The binder covers a surface of the tail completion protein made up of one face of its N-terminal helix and the loops that follow. The helix mixes nonpolar side chains with amides and charged groups, and the loops add a run of hydrophobic residues.

Target sequence: MISTSQIQAKFDLIAMQWGNNNNIALVWRNSADNDMNEQAVSQLVGFPQHIPAPSISMGFQQSDIAKRGIYQVMLRAPRLSGTRQIYDAADALVEAFNEAMFYDGNYVSIGDDDQQLYLTAPAEIGADYEDDAGLHVAVTMNYRINNVRG

The starting design is a 66-residue minibinder with three helices: SFFFYPLSPEARPVMSEILREVQRAEERNPNLSDEDFQEMLDILSQVETVEDAERARAEIRRIISQ

In silico complex, binder last:
């Protein structure tokens, strides 16, 4: 059985490698004590979030249901810093995930039976927007895990 | 707690080493639980300086070798 935390951990590791390689800090959800979502940043930062799809198979065998969801990294850059830095970072993030989980049929092994975790489409860069907290760009990974019928 | 400052340049090679060790352990060490793996990622998420990275490396190696 593949847990939500196992899926998140596979994505988090790739995000950490990307952040380390590009000198970009990551701010993790699950902080109970700060208002970072609304604070201006002094440098480019990534905010990862895992959004698993809800189970929808209520009246039938659930052992064959594929797991699906979204992993998103919201990039935030300081206001008035231009768009080059944030799009360069987004491009590198897309490359990291596409190389690991999309191009050439690549996937990450997961679970006891080495099931395949992969992106159902290339990682996507959303439109930028700016507010009081900074300039924002979302990078979104739509994933699936193949189940074995049996 | 959040932190979001970039790694110091001196911490980056140490972090690359640790991330590789975590990846290998996750792939090859059947005794690591999901909780152990998440703990290692939580530790890494707090690293900013080379001193932080060296402490994280020691803690992560302890978890892997249990």
């Amino acid at each position: 059985m593949i847990s939500t935390s196992q899926i998140q951990a596979k994505f988090d590791l790739i995000a950490m490698q990307w952040g380390n390689n590009n000198n970009i800090a990551l701010v993790w959800r699950n902080s109970a004590d700060n208002d970072m979502n609304e604070q201006a940043v002094s440098q480019l930062v990534g905010f990862p979030q895992h959004i698993p799809a809800p189970s929808i198979s209520m009246g039938f065998q659930q052992s064959d249901i594929a797991k699906r969801g979204i992993y998103q990294v919201m990039l935030r850059a300081p206001r008035l810093s231009g768009t080059r830095q944030i799009y360069d970072a987004a491009d590198a993030l897309v490359e990291a995930f596409n190389e690991a989980m999309f191009y050439d049929g690549n996937y990450v092994s997961i679970g006891d039976d080495d099931q395949q975790l992969y992106l159902t489409a290339p990682a996507e860069i959303g439109a930028d927007y700016e507010d009081d907290a900074g300039l924002h760009v979302a990078v979104t990974m739509n994933y699936r895990i193949n189940n074995v019928r049996g | 707690s959040f932190f979001f400052y970039p790694l110091s340049p001196e911490a980056r090679p140490v972090m690359s080493e640790i991330l590789r060790e975590v990846q290998r352990a996750e792939e090859r060490n059947p005794n690591l639980s999901d909780e152990d793996f998440q703990e290692m990622l939580d530790i890494l998420s707090q690293v900013e300086t080379v001193e932080d990275a060296e402490r994280a490396r020691a803690e992560i190696r302890r978890i892997i070798s249990q």

None of these binders has been made or assayed, so every structure and outcome is computed. Each trial modifies the best design so far, called the reference. The first reference is the starting design, which cannot be placed on the target with confidence.

## Trial 1: S45V

With S45V, the complex is predicted to form about as readily as before. The substitution trades a hydroxyl in binder helix 2 for a branched nonpolar group, but neither version has a reliable pose from which to read contacts. The reference is unchanged.

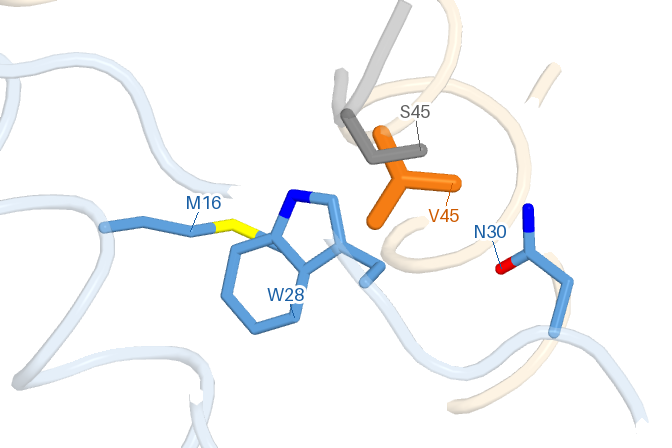
S45V with target Met16, Trp28 and Asn30, showing the old side chain in gray, the new one in orange and target residues in blue. Here and below, any dashes link polar atoms that lie close in one sampled model; some don't hold up in repeat predictions, and the text doesn't count them.

## Trial 2: F4S

F4S probably makes little difference to predicted binding. Removing this aromatic ring from the binder's N-terminal loop leaves the docking unresolved, so the tie says little about what the ring could do at an interface. Phe4 stays.

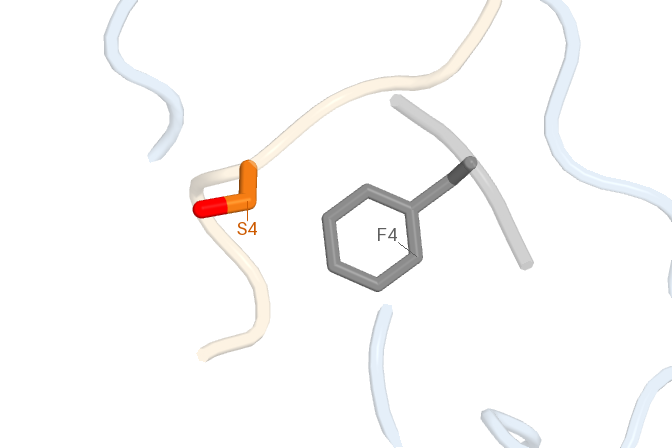
F4S, with the old binder laid onto the new pose and no target residue near enough to draw.

## Trial 3: L19I

Swap in L19I and the design is expected to bind more weakly. Isoleucine branches next to the backbone and generally suits a helix less well than leucine, which may matter in binder helix 1. No dependable contacts are available to test that idea, and Leu19 stays.

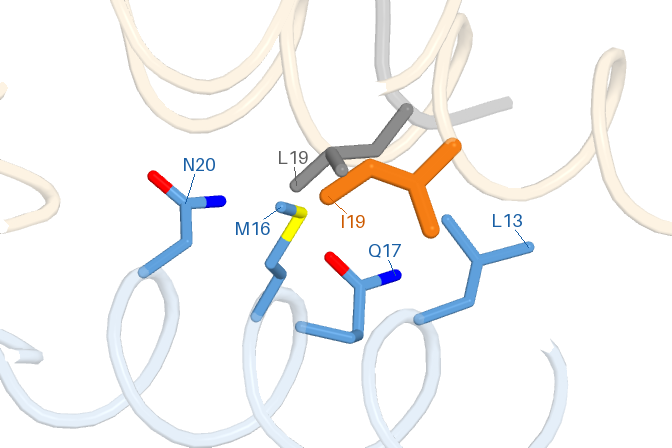
L19I with target Leu13, Met16, Gln17 and Asn20.

## Trial 4: S1Q, S8D, E26N, A58E

The mutant carries S1Q, S8D, E26N and A58E; predicted binding is roughly preserved. These polar substitutions alter the binder's N-terminal loop and helices 1 and 3, redistributing charge without settling the pose. None is kept.

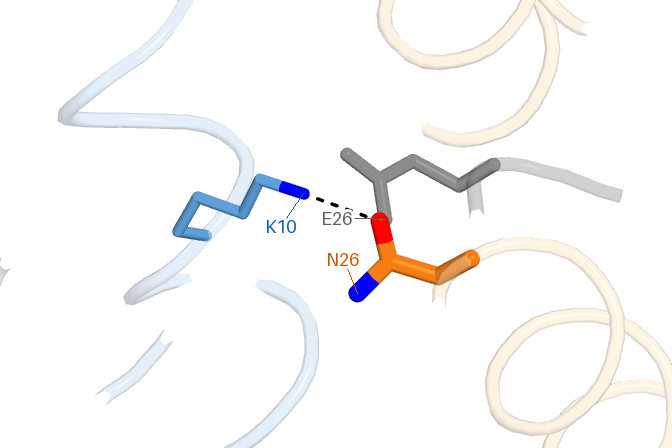
E26N with target Lys10.

## Trial 5: Q23Y

Upon Q23Y, the complex is predicted to form less readily. A flexible amide in binder helix 1 becomes a bulky ring, but both placements are uncertain, so contacts cannot explain the loss. Gln23 stays.

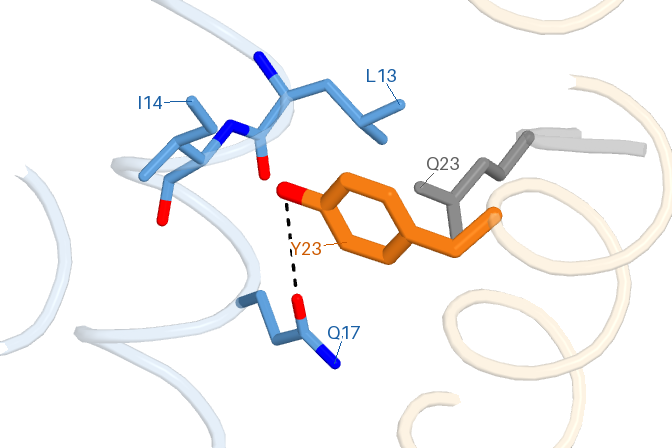
Q23Y with target Leu13, Ile14 and Gln17.

## Trial 6: F3M, F4Y, S16Q, E26T

Together, F3M, F4Y, S16Q and E26T probably leave computed binding about where it was. They change aromatic residues in the binder's N-terminal loop and polar ones in helix 1, and no trustworthy interface emerges. The starting design remains the reference.

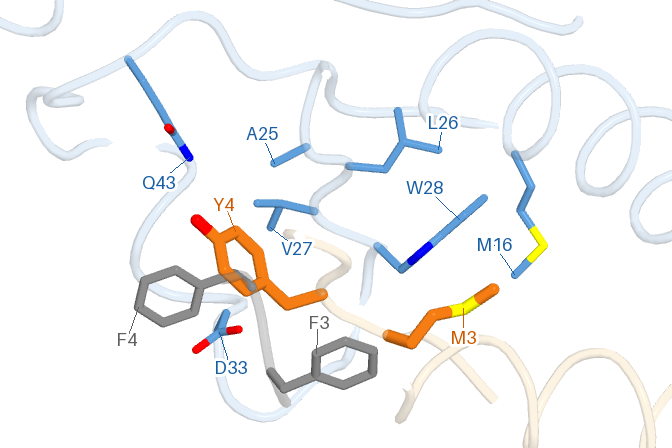
F4Y and F3M, with the old binder laid onto the new pose, near target residues including Ala25, Leu26, Val27 and Trp28.

## Trial 7: F37V

Swap in F37V and the design is predicted to bind much like the reference. Binder helix 2 loses a large ring, but with neither design reliably docked, the ring's role cannot be judged. Phe37 stays.

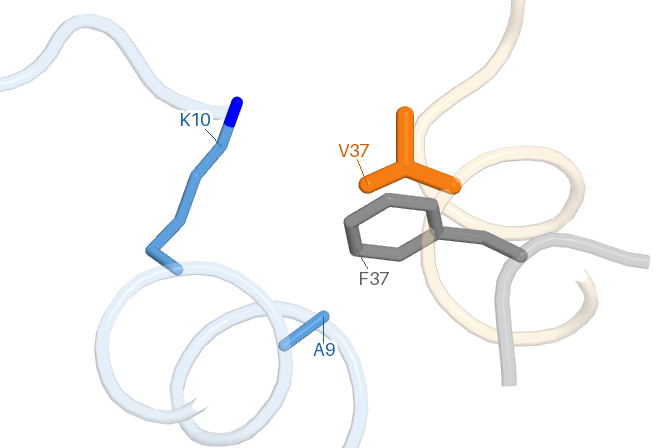
F37V with target Ala9 and Lys10.

## Trial 8: Q38I

The mutant is Q38I; predicted binding is enhanced. The binder now takes a defined position, with Ile38 of helix 2 resting against Ser5 and Gln6 at the start of the target helix. A compact hydrocarbon plausibly fits the carbon portions of these polar residues better than glutamine does, and costs less to remove from water. This design becomes the reference.

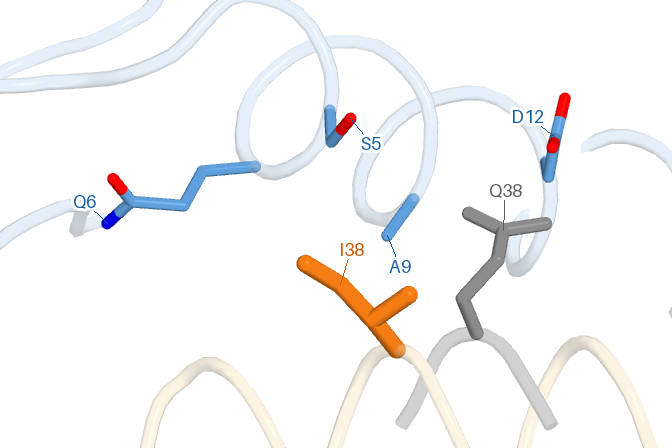
Q38I with target Ser5, Gln6, Ala9 and Asp12.

## Trial 9: F2A, F4M, S16N, I38R

With F2A, F4M, S16N and I38R, the modelled complex forms less readily. Binder Ala2 loses the ring's contacts with target Met36 and Gln39, and Met4 meets target Val45 instead of Ala25, Leu26 and Val27. Binder Asn16 keeps the hydrogen bond to target Asn20.

Binder Arg38 leaves target Ser5 and Gln6 for Ala9 and a salt bridge with Asp12, which binder Leu41 stops touching. Lost packing may outweigh the new charge pair, though no single substitution can be blamed. The reference stands.

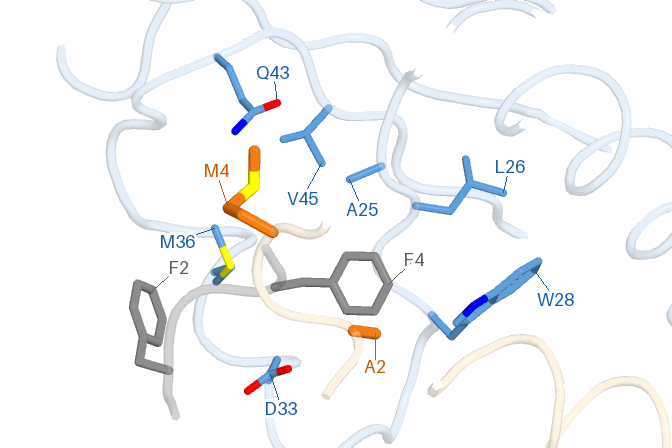
F4M and F2A with target residues including Ala25, Leu26, Met36 and Val45.

## Trial 10: M15T

M15T probably impairs binding, according to the prediction. In binder helix 1, methionine and threonine both just graze target Asn20, so direct contact does not explain the result. Elsewhere, binder Leu19 loses target Gln17 and binder Leu41 loses target Asp12. Threonine, a poorer helix former, may shift how the helices sit. It is not kept.

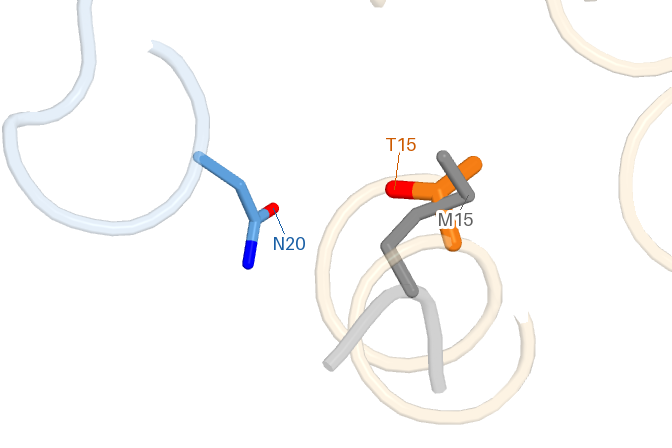
M15T with target Asn20.

## Trial 11: R12K

Swap in R12K and the design ends up a stronger predicted binder. Arg12, in binder helix 1, hydrogen-bonds to the backbone of target Asn20 and to Asn23, which it also lies against. Lysine gives up the backbone bond, keeps the interactions with Asn23 and settles against Asn20. Its slimmer tip may fit better where the target helix ends. R12K joins the reference.

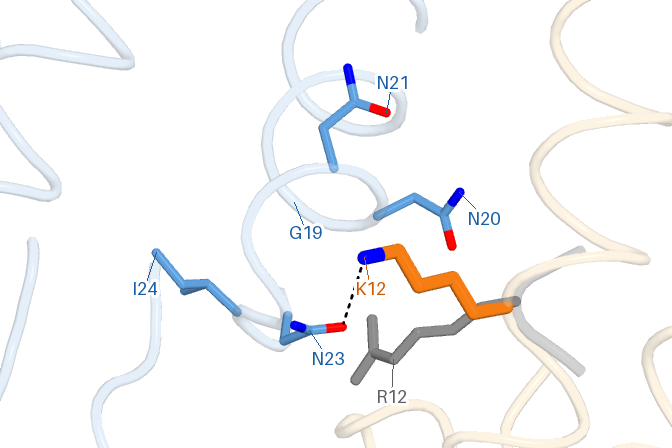
R12K with target residues including Asn20, Asn21 and Asn23.

## Trial 12: M15L, L41V

The mutant combines M15L and L41V; computed binding is enhanced. Binder Leu15 only brushes target Asn20, as methionine does, and unlike threonine it favors a helix. In binder helix 2, Leu41 contacts target Asp12, Leu13 and Met16, whereas Val41 contacts Ala9 and Met16. The shorter side chain may let the helices sit together more comfortably, but the two effects cannot be separated. Both substitutions are carried forward.

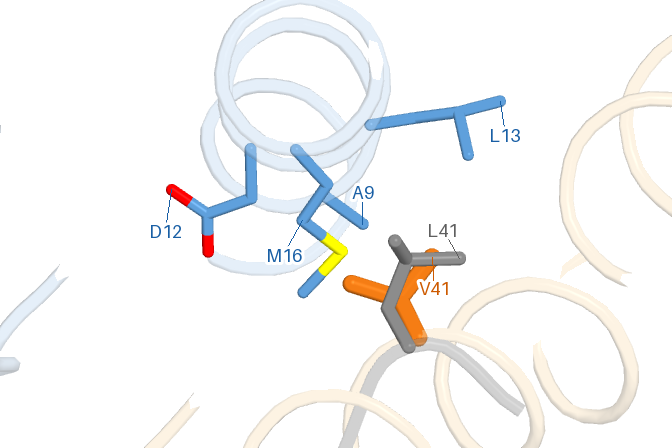
L41V with target Ala9, Asp12, Leu13 and Met16.

## Trial 13: F2I, V22I, Q23L, V41I

Upon F2I, V22I, Q23L and V41I, the complex is predicted to form far less readily. Binder Phe2 lies against target Met16, Leu26 and Trp28 in this reference, while Ile2 finds no lasting partner. Binder Ile22 has only glancing contact with target Leu13, where valine sits snugly. Binder Leu23 reaches that same leucine but forfeits the hydrogen bond to target Gln17.

Binder Ile41 adds target Asp12 and Leu13 to its neighbors, which could reflect crowding. The lost ring and hydrogen bond are also plausible causes, and the set is discarded.

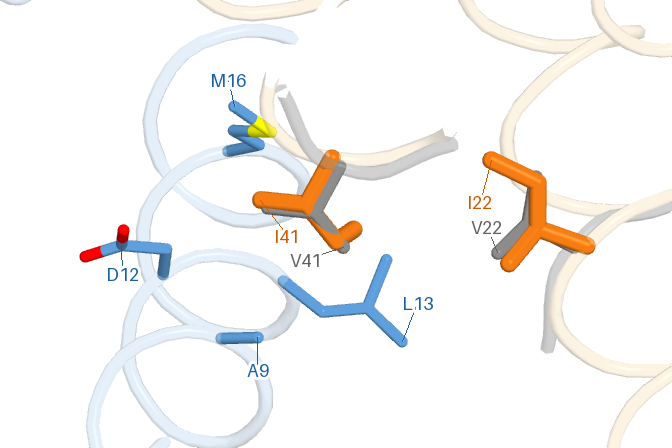
V41I and V22I with target Ala9, Asp12, Leu13 and Met16.

## Trial 14: F3T, E26D, D34A, L44A

Together, F3T, E26D, D34A and L44A are expected to improve binding. Binder position 3 stays peripheral, skimming target Ser42 instead of Asn20, Ala25 and Leu26. Binder Asp26 keeps the salt bridge to target Lys10 without glutamate's packing, and binder Ala44 still meets target Met16. Binder Ala34 stays against target Gln6, losing a hydrogen bond but also removing a negative charge near target Asp112.

Elsewhere, binder Phe2 gains target Met36 and binder Phe4 gains target Ala25. Binder Lys12 adds a backbone hydrogen bond with target Asn20 but no longer lies against Asn23, and binder Leu19 loses target Asn20. Less repulsion and a better seated loop may both contribute, though neither is isolated. All four substitutions enter the reference.

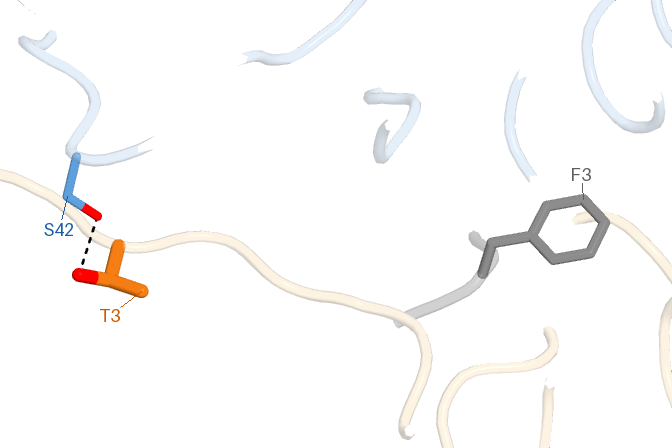
F3T with target Ser42, the old binder laid onto the new pose.

## Trial 15: F4M, R28H

Swap in F4M and R28H and predicted binding is about level with the reference. Binder Phe4 covers target Ala25, Val27 and Met36, whereas Met4 just grazes Asp33 and Gln43. Position 28 in binder helix 1 makes no persistent contact in either form. The contacts do not explain why the lost packing is tolerated, and the reference is unchanged.

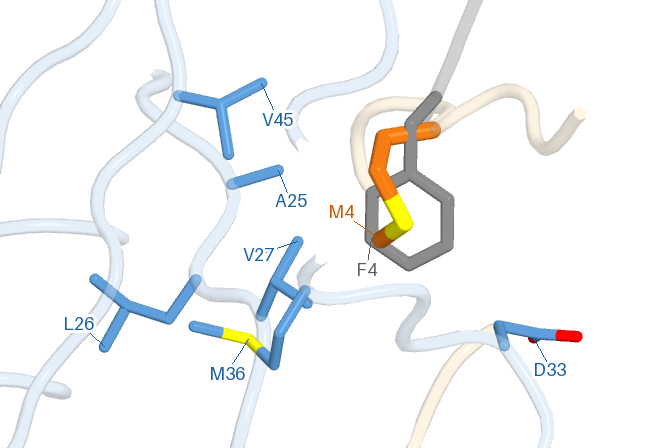
F4M with target residues including Ala25, Val27, Asp33 and Met36.

## Trial 16: F4W, D26Y

The mutant carries F4W and D26Y; predicted binding is greatly diminished. Binder Trp4 keeps phenylalanine's partners and adds target Leu26. Binder Tyr26 leans on target Lys10 but cannot form the salt bridge, and target Leu13 now meets binder Gln23 instead of Val22. Losing the charge pair and shifting helix 1 may be responsible, although tryptophan's bulk cannot be excluded. Neither substitution is kept.

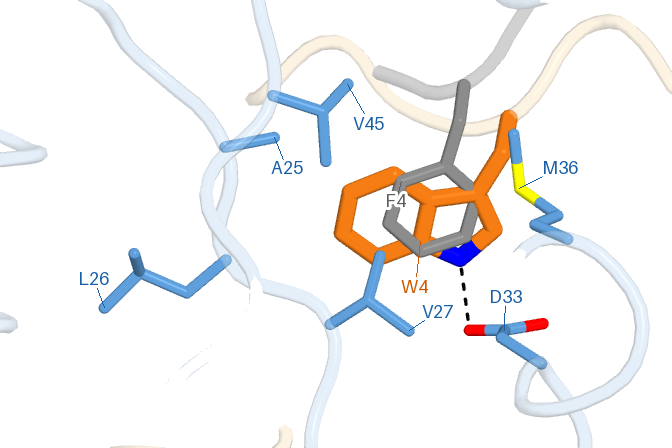
F4W with target residues including Ala25, Leu26, Val27 and Met36.

## The resulting design

The best design comes from trial 14 and carries F3T, R12K, M15L, E26D, D34A, Q38I, L41V and L44A. It has a confidently modelled interface and is predicted to bind far better than the start.

Its sequence is: SFTFYPLSPEAKPVLSEILREVQRADERNPNLSAEDFIEMVDIASQVETVEDAERARAEIRRIISQ

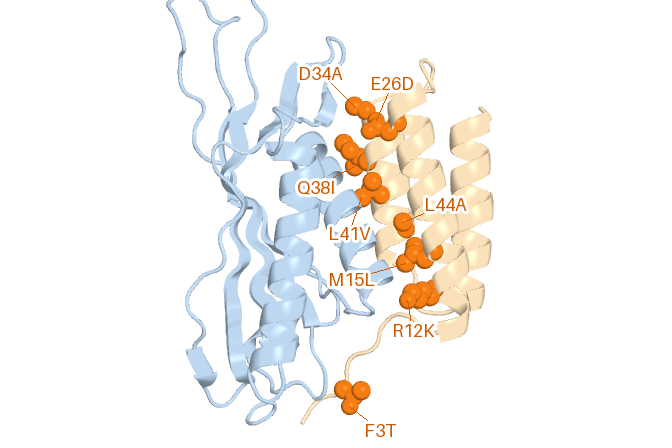
The whole final complex, with the target pale blue, the binder pale orange and side chains that differ from the start as orange spheres.

## What the target wants

The predictions favor a nonpolar face along the target's N-terminal helix. The clearest evidence is for binder Ile38 against target Ser5 and Gln6. Binder Leu19, Val22, Phe37 and Val41 together cover target Ala9, Leu13 and Met16. Small side chains at binder positions 34, 41 and 44 appear suitable, though they arrive only in combinations.

Polar partners border this face: binder Lys12 for target Asn20 and Asn23, binder Ser16 for target Asn20, binder Gln23 for target Gln17, and binder Asp26 for target Lys10. Binder Phe2 and Phe4 cover the hydrophobic patch of target Ala25, Val27 and Met36, although the ring at position 4 seems replaceable.

In the binder, the predictions disfavor threonine at 15, isoleucine at 19 and tyrosine at 23, and prefer lysine to arginine at 12. Grouped substitutions argue more tentatively against removing the Phe2 ring, placing arginine at 38, keeping an acid at 34, or replacing the acid at 26 with a bulky aromatic.